Scientist: The target is a bacterial TIGR00300 family protein: MVGHQGVRVVPAQRATSGTDVFQLLNTNISAERPKGVLIREIARELEEARKSSGKILIVAGASVVHTGAAEYLVEMINGGYVDLIISGNALAVYDIENALFGTALGLNLERDGLSESGHENHLRAINVVRAAGGIARAVEAGTLTRGIMHACVKQKVDLLLTGSIRDDGPLPEVVTDSMEAQRLIREKIEDVRLALLMGTMFHSIAVANLLPGNVKTLAVDINPAVVAKLTDQQTFRALGLVTDIEPFMRELTECLKTLRKDAKISR

The starting nanobody, numbered sequentially along its chain, is: EVQLVESGGGQVETGGSLRLSCQASGSIFGILFVAWFRQRPGKEREFVATIDYRSGSTTYGSSVKGRFTISRDNAKSTVYLQMNSLKPEDTAVYYCYAVTDEDVSWGQGTQVTVSS

Folding the sequences together gives this model.
Amino acid sequence: MVGHQGVRVVPAQRATSGTDVFQLLNTNISAERPKGVLIREIARELEEARKSSGKILIVAGASVVHTGAAEYLVEMINGGYVDLIISGNALAVYDIENALFGTALGLNLERDGLSESGHENHLRAINVVRAAGGIARAVEAGTLTRGIMHACVKQKVDLLLTGSIRDDGPLPEVVTDSMEAQRLIREKIEDVRLALLMGTMFHSIAVANLLPGNVKTLAVDINPAVVAKLTDQQTFRALGLVTDIEPFMRELTECLKTLRKDAKISR
Amino acid sequence: EVQLVESGGGQVETGGSLRLSCQASGSIFGILFVAWFRQRPGKEREFVATIDYRSGSTTYGSSVKGRFTISRDNAKSTVYLQMNSLKPEDTAVYYCYAVTDEDVSWGQGTQVTVSS
């Protein structure tokens, strides 16, 4: 195994319909290519998938919100680049907390350590959604007006939230039974062509173990040990990219904008 | 949920040493990996070192290998980064990071400044 910077390169499959960037990424060692080139190629794959009948899946961890990349995922949702999001309670609650209260998901160490303010807004976000009767109802009522969860409701992106029993009372939408969660994952991924696994190991492993081998899969995490773990699962052909989530999403969305402009102008 | 608090940062001369500490609290039994990252001025965050909680296996970024050592004290729920032979390019905010069986947690960071 090439150190923790390493990306596990899956050998190219020549049986697909023509050459695609995920085959090129699988045969090319990512440590030797500039990240900007790789991100542009991923953007082209996303644009192709958006135009096709297959689904684009995002498995997103709380790191998307924590790093400040939520706005970029919202841009992707609004642009039609996301058909399904699989995640957990943490992503949803932090996203909703930020939308409702504007608080950072970081720790307030100056006032009182990790005590009152950070945990309080987390619980308040949960309670607001419970009082509304769910995320969709909070959006319909005008209580939740921005963020990833809001964008999913507005754009009718399919959303599956699976929980952990460690959460402090998960949102009503969270599926807490592990067998039911697995059943729902299997059902929802049936037509997925392209999957991005970002910033979560738990949900990413659960999904990756169920994805068919022909699904183009990219694992993105700042920690090379996490990328290595995801690419070492052996039952799927995940290409890994070690990078911080925010600059990855920022550059990706810029590339997608450029591709949309070029498509309108191409003559 | 896991909370992480870094300490041990400060100013040191080139060639000197510092030891950073990251104390974990909360739902610590779900921790799978702890890592250190750093953000140098004007740069993206970069990987420094990680330790696997099950195997004890460690991995280092190429710019720090041989000079930095990550270690763990289970009794204190603390992970250390021993930084030796420090260079001016090691000047950065150093962040502790934990991967758990649910999600990830970041610390607030501690400043390390290496003067010439």

All structures and outcomes here are model predictions, untested by experiment.

For the first trial, should I prioritize L32E/S55N when choosing which binders to make?

Colleague: There's no particular reason to; predicted binding is about the same. In the binder's CDR1, E32 lies against the target's M201 as leucine does, while position 55 in CDR2 has no lasting contact either way. The binder's E1 trades a hydrogen bond with target Y94 for one with H122, and its R54 comes near the like-charged target K229. The starting sequence remains the working design.

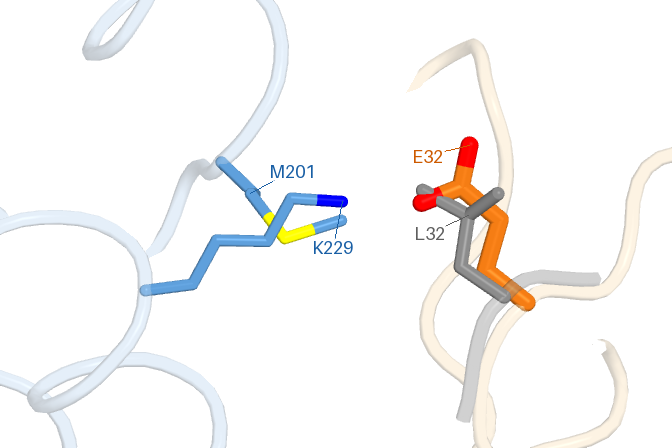
Close-up of L32E with target M201 and K229, showing the old side chain in gray, the new one in orange and target residues in blue. Dashes in these pictures mark polar contacts in a single prediction; the text follows the consensus of the predictions, so the two can differ.

Scientist: Would the binder bind better or worse after T59Q?

Colleague: Neither, it should be similar. T59 in CDR2 has no consistent contact with the target, and the longer glutamine only grazes target P224 and A225. That is probably too little to matter, and the threonine stays.

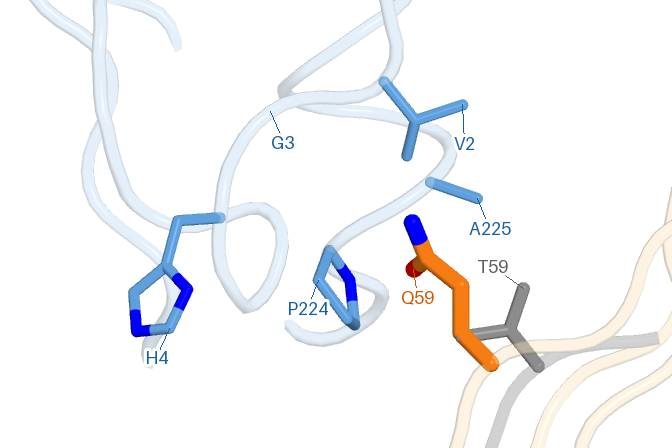
Close-up of T59Q with target residues including P224 and A225.

Scientist: Does T59V improve binding to the target?

Colleague: No, it's predicted to be roughly neutral. Valine swaps threonine's hydroxyl for a methyl group and just brushes target P224. The binder settles differently, and its D103 loses its hydrogen bond and packing with target A62. With polar and nonpolar residues faring alike, position 59 seems to contribute little. The working design is unchanged.

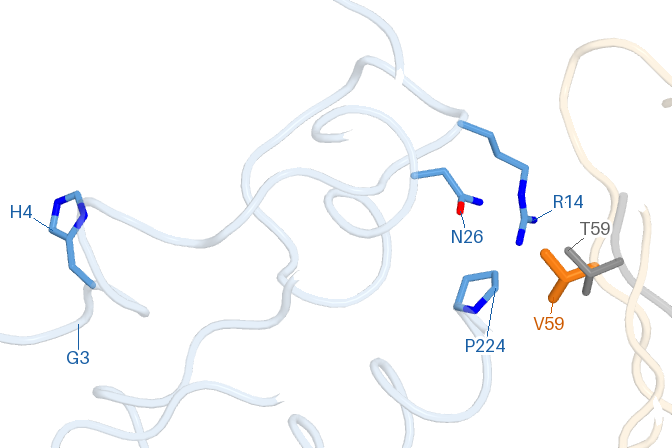
Close-up of T59V with target residues including P224.

Scientist: How does G30N/Y97S alter the way the binder recognises the target?

Colleague: Predicted recognition improves greatly. In CDR1, G30 skims target R166, whereas N30 has no stable contact. In CDR3, Y97 hydrogen-bonds to target D221 and rests against I222, and serine gives up both. The binder repositions, losing contacts from its F33 to target M201 and from its D103 to target A62. In exchange, its D101 forms a backbone-to-backbone hydrogen bond with target F202, and its E102 leans against that residue.

Removing the bulky tyrosine may let CDR3 seat better, but the replacements come together, so neither can take the credit alone. Both enter the working design.

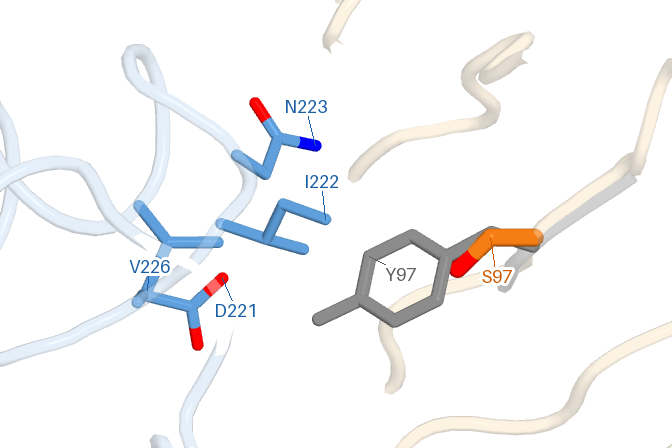
Close-up of Y97S with target D221, I222, N223 and V226.

Scientist: Estimate whether D103N improves, impairs, or maintains binding.

Colleague: It likely impairs it, and the predicted loss is large. D103 in CDR3 has only glancing contact with target A62, A90 and Y94. Asparagine keeps just the touch on A62, and the binder's E102 comes away from target F202. The two side chains are nearly the same shape, so the charge or the hydrogen-bonding pattern may matter, though such light contacts don't explain so big a drop. D103 stays.

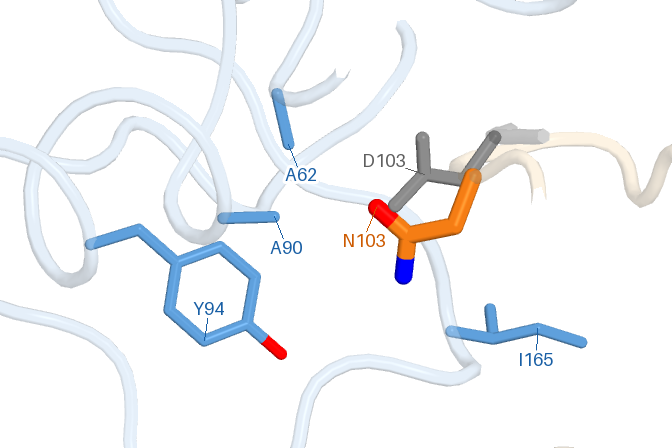
Close-up of D103N with target A62, A90, Y94 and I165.

Scientist: Should I prioritize making a binder with F33D?

Colleague: No, deprioritize it; predicted binding falls. F33 in CDR1 covers target A225 and V226. Aspartate leaves that nonpolar patch and forms a salt bridge with target K229. The binder moves, separating its V99 from target V226 and its D101 and E102 from target F202. The salt bridge apparently can't make up for the lost hydrophobic contact, so the replacement is dropped.

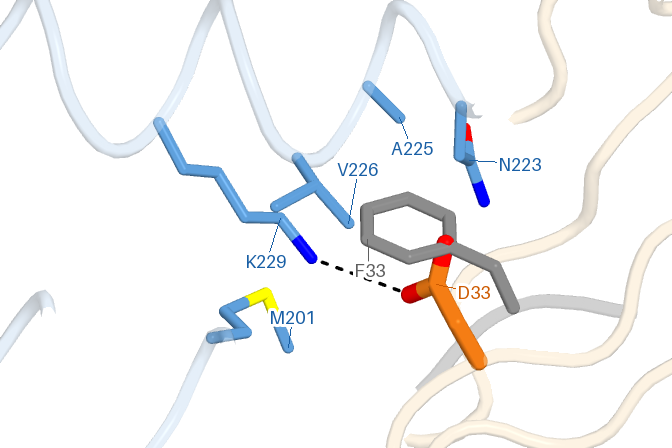
Close-up of F33D with target residues including A225, V226 and K229.

Scientist: Would binding be better or worse after F33M?

Colleague: Better, according to the prediction. Where phenylalanine meets target A225 and V226, methionine lies along M201, A225 and K229. As the binder adjusts, its D52 gains a salt bridge with target K229 and its D103 a hydrogen bond to the target's A62 backbone.

The same V99, D101 and E102 contacts disappear as with F33D, so losing them needn't be harmful overall. The difference may be that methionine keeps the patch covered with a flexible, nonpolar chain. M33 joins the working design.

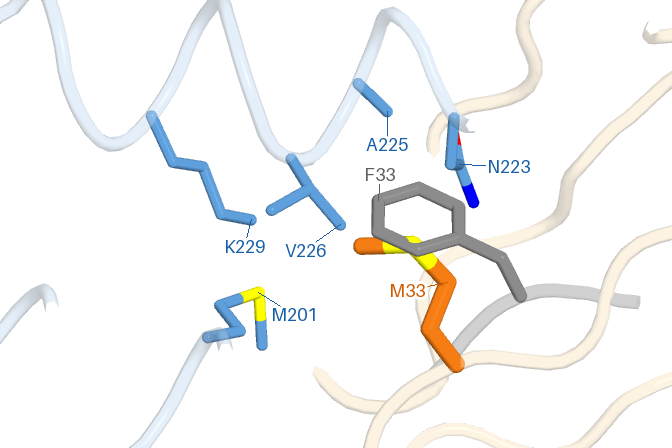
Close-up of F33M with target residues including M201, A225 and K229.

Scientist: Does L32W improve binding?

Colleague: Yes, it's predicted to. The binder's L32 reaches only target M201, while tryptophan also spans I205 and K229. Its broad ring plausibly suits those nonpolar side chains and the hydrocarbon stem of the lysine.

The binder shifts again. Its M33 moves from target M201 to V226, its V99 regains V226, and its D101 gains a backbone hydrogen bond with target T200. Contacts from binder E44 to target P247 and from binder D103 to the target's A62 backbone are lost. W32 is carried forward.

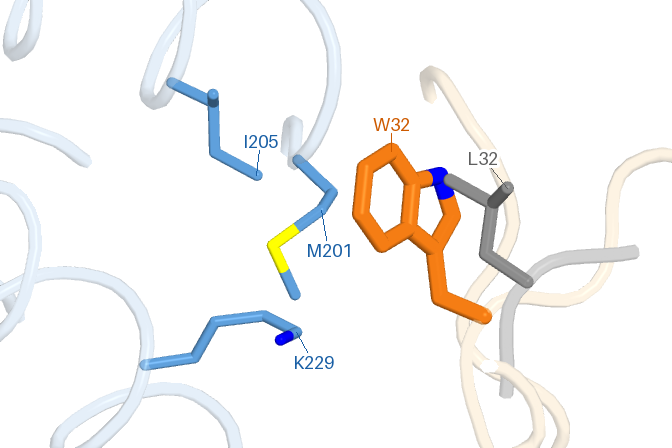
Close-up of L32W with target M201, I205 and K229.

Scientist: How does T50S alter recognition of the target?

Colleague: Recognition worsens in the model. T50 in CDR2 sits against target A225, whereas serine, a methyl group smaller, makes only faint contact with N223 and A225. This suggests the methyl helps fill the space beside the alanine. The working design keeps T50.

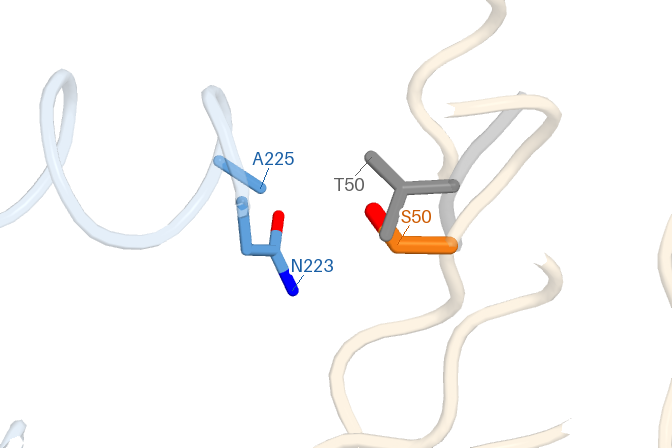
Close-up of T50S with target N223 and A225.

Scientist: Estimate whether D101S improves, impairs, or maintains binding.

Colleague: The prediction is that it impairs it. D101 in CDR3 makes backbone hydrogen bonds with target T200, M201 and F202, and also nestles against F202. Serine merely grazes target S164 and F202. In the altered pose, the binder's W32 and D52 lose target K229, and W32 leaves I205 for F202. New contacts from binder M33 to target M201 and binder E44 to target K35 don't compensate.

Serine has the same backbone atoms, so the aspartate side chain probably helps hold the loop where those bonds can form. D101 stays.

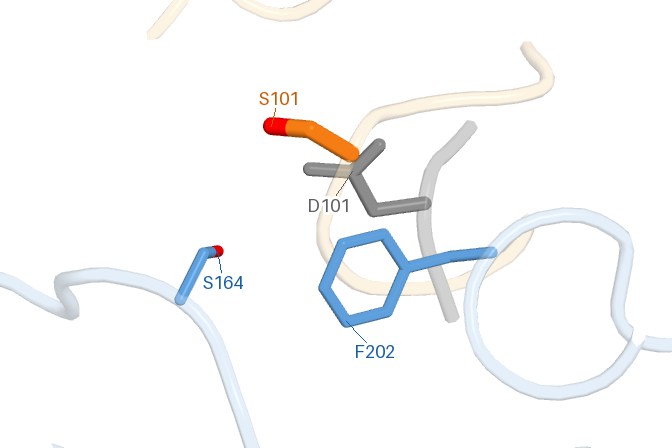
Close-up of D101S with target S164 and F202.

Scientist: Should I prioritize N30S/M33F?

Colleague: There's no particular reason to; expected binding hardly changes. In the working design, N30 now hydrogen-bonds to target R166, and serine loses that bond. Phenylalanine at binder position 33 covers target A225, V226 and K229 just as methionine does, though the salt bridge from binder D52 to K229 goes. Methionine's earlier advantage may fade once W32 is present, but the paired replacement leaves that open. N30 and M33 remain.

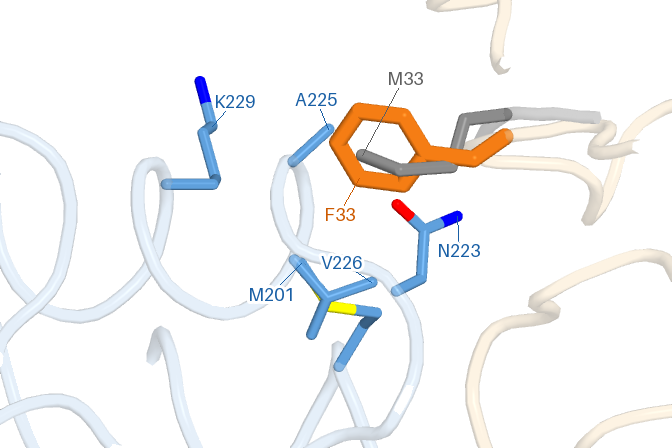
Close-up of M33F with target residues including A225, V226 and K229.

Scientist: Would the binder bind better or worse after S105T?

Colleague: Neither, the prediction is much the same. S105 in CDR3 only skims target L107, and threonine makes no lasting contact. The position seems peripheral, and the serine is kept.

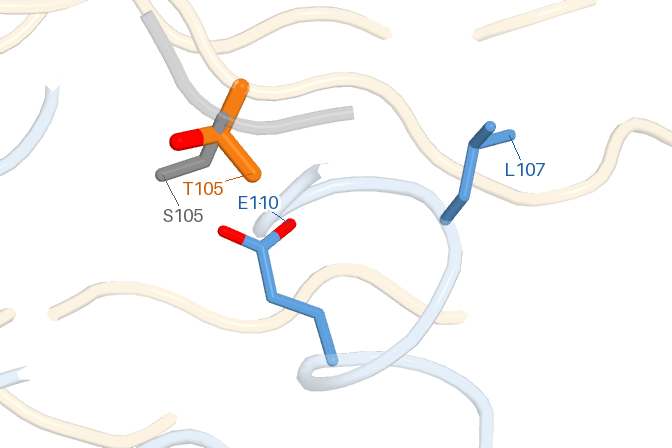
Close-up of S105T with target L107 and E110.

Scientist: Does N30D improve binding to the target?

Colleague: No, the computed effect is roughly neutral. The hydrogen bond from binder N30 to target R166 becomes a salt bridge, and binder V104 gains contact with target S63. Charge pairing may gain little here because both partners must shed water to meet. The working design retains N30.

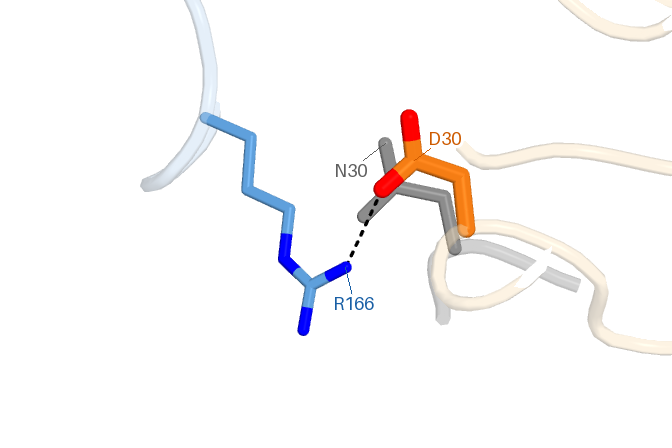
Close-up of N30D with target R166.

Scientist: How does T50I change the way the binder recognises the target?

Colleague: Predicted recognition worsens. Isoleucine rests against target A225 as threonine does, so the contacts don't explain the loss. Since serine also does worse, this position may need threonine's intermediate size, or its methyl and hydroxyl together. T50 stays.

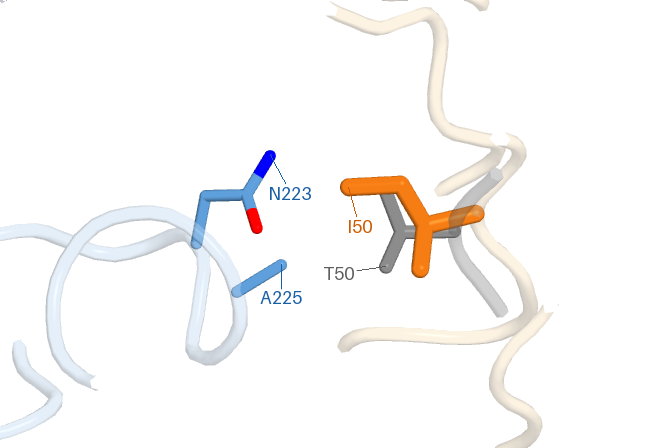
Close-up of T50I with target N223 and A225.

Scientist: Which design comes out best overall?

Colleague: The one carrying G30N/L32W/F33M/Y97S, which is predicted to bind far better than the start, with a confidently modelled interface: EVQLVESGGGQVETGGSLRLSCQASGSIFNIWMVAWFRQRPGKEREFVATIDYRSGSTTYGSSVKGRFTISRDNAKSTVYLQMNSLKPEDTAVYYCSAVTDEDVSWGQGTQVTVSS

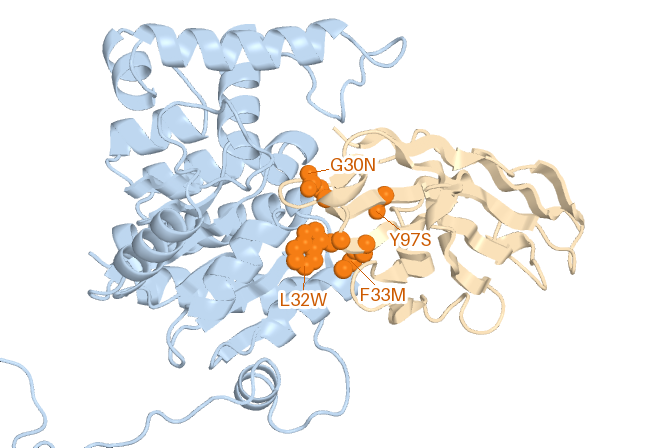
The whole final complex, with the target in pale blue, the binder in pale orange and side chains that differ from the start as orange spheres.

Scientist: So what does this target want from a binder?

Colleague: The predictions favor nonpolar cover over target M201, I205, A225, V226 and the stem of K229. That comes from tryptophan at binder position 32 and methionine, or perhaps phenylalanine, at 33, supported by V99 and T50, while D52 pairs with the lysine's charge. The binder's framework F37, R45 and F47 lie against target I222 to P224, though no trial varies them.

In CDR3, they favor aspartate at 101, whose backbone bonds to target T200 through F202, and at 103, which in the final model contacts target A62 and hydrogen-bonds to H66. Between them, binder E102 meets target A62, A90 and H203. Serine at 97 is favored together with asparagine at 30, where aspartate serves about equally well.

They argue against aspartate at binder position 33, serine or isoleucine at 50, and removing the acid with D101S or D103N. The replacements tried at 59 and 105 make little difference, and a new salt bridge is no guarantee of better predicted binding.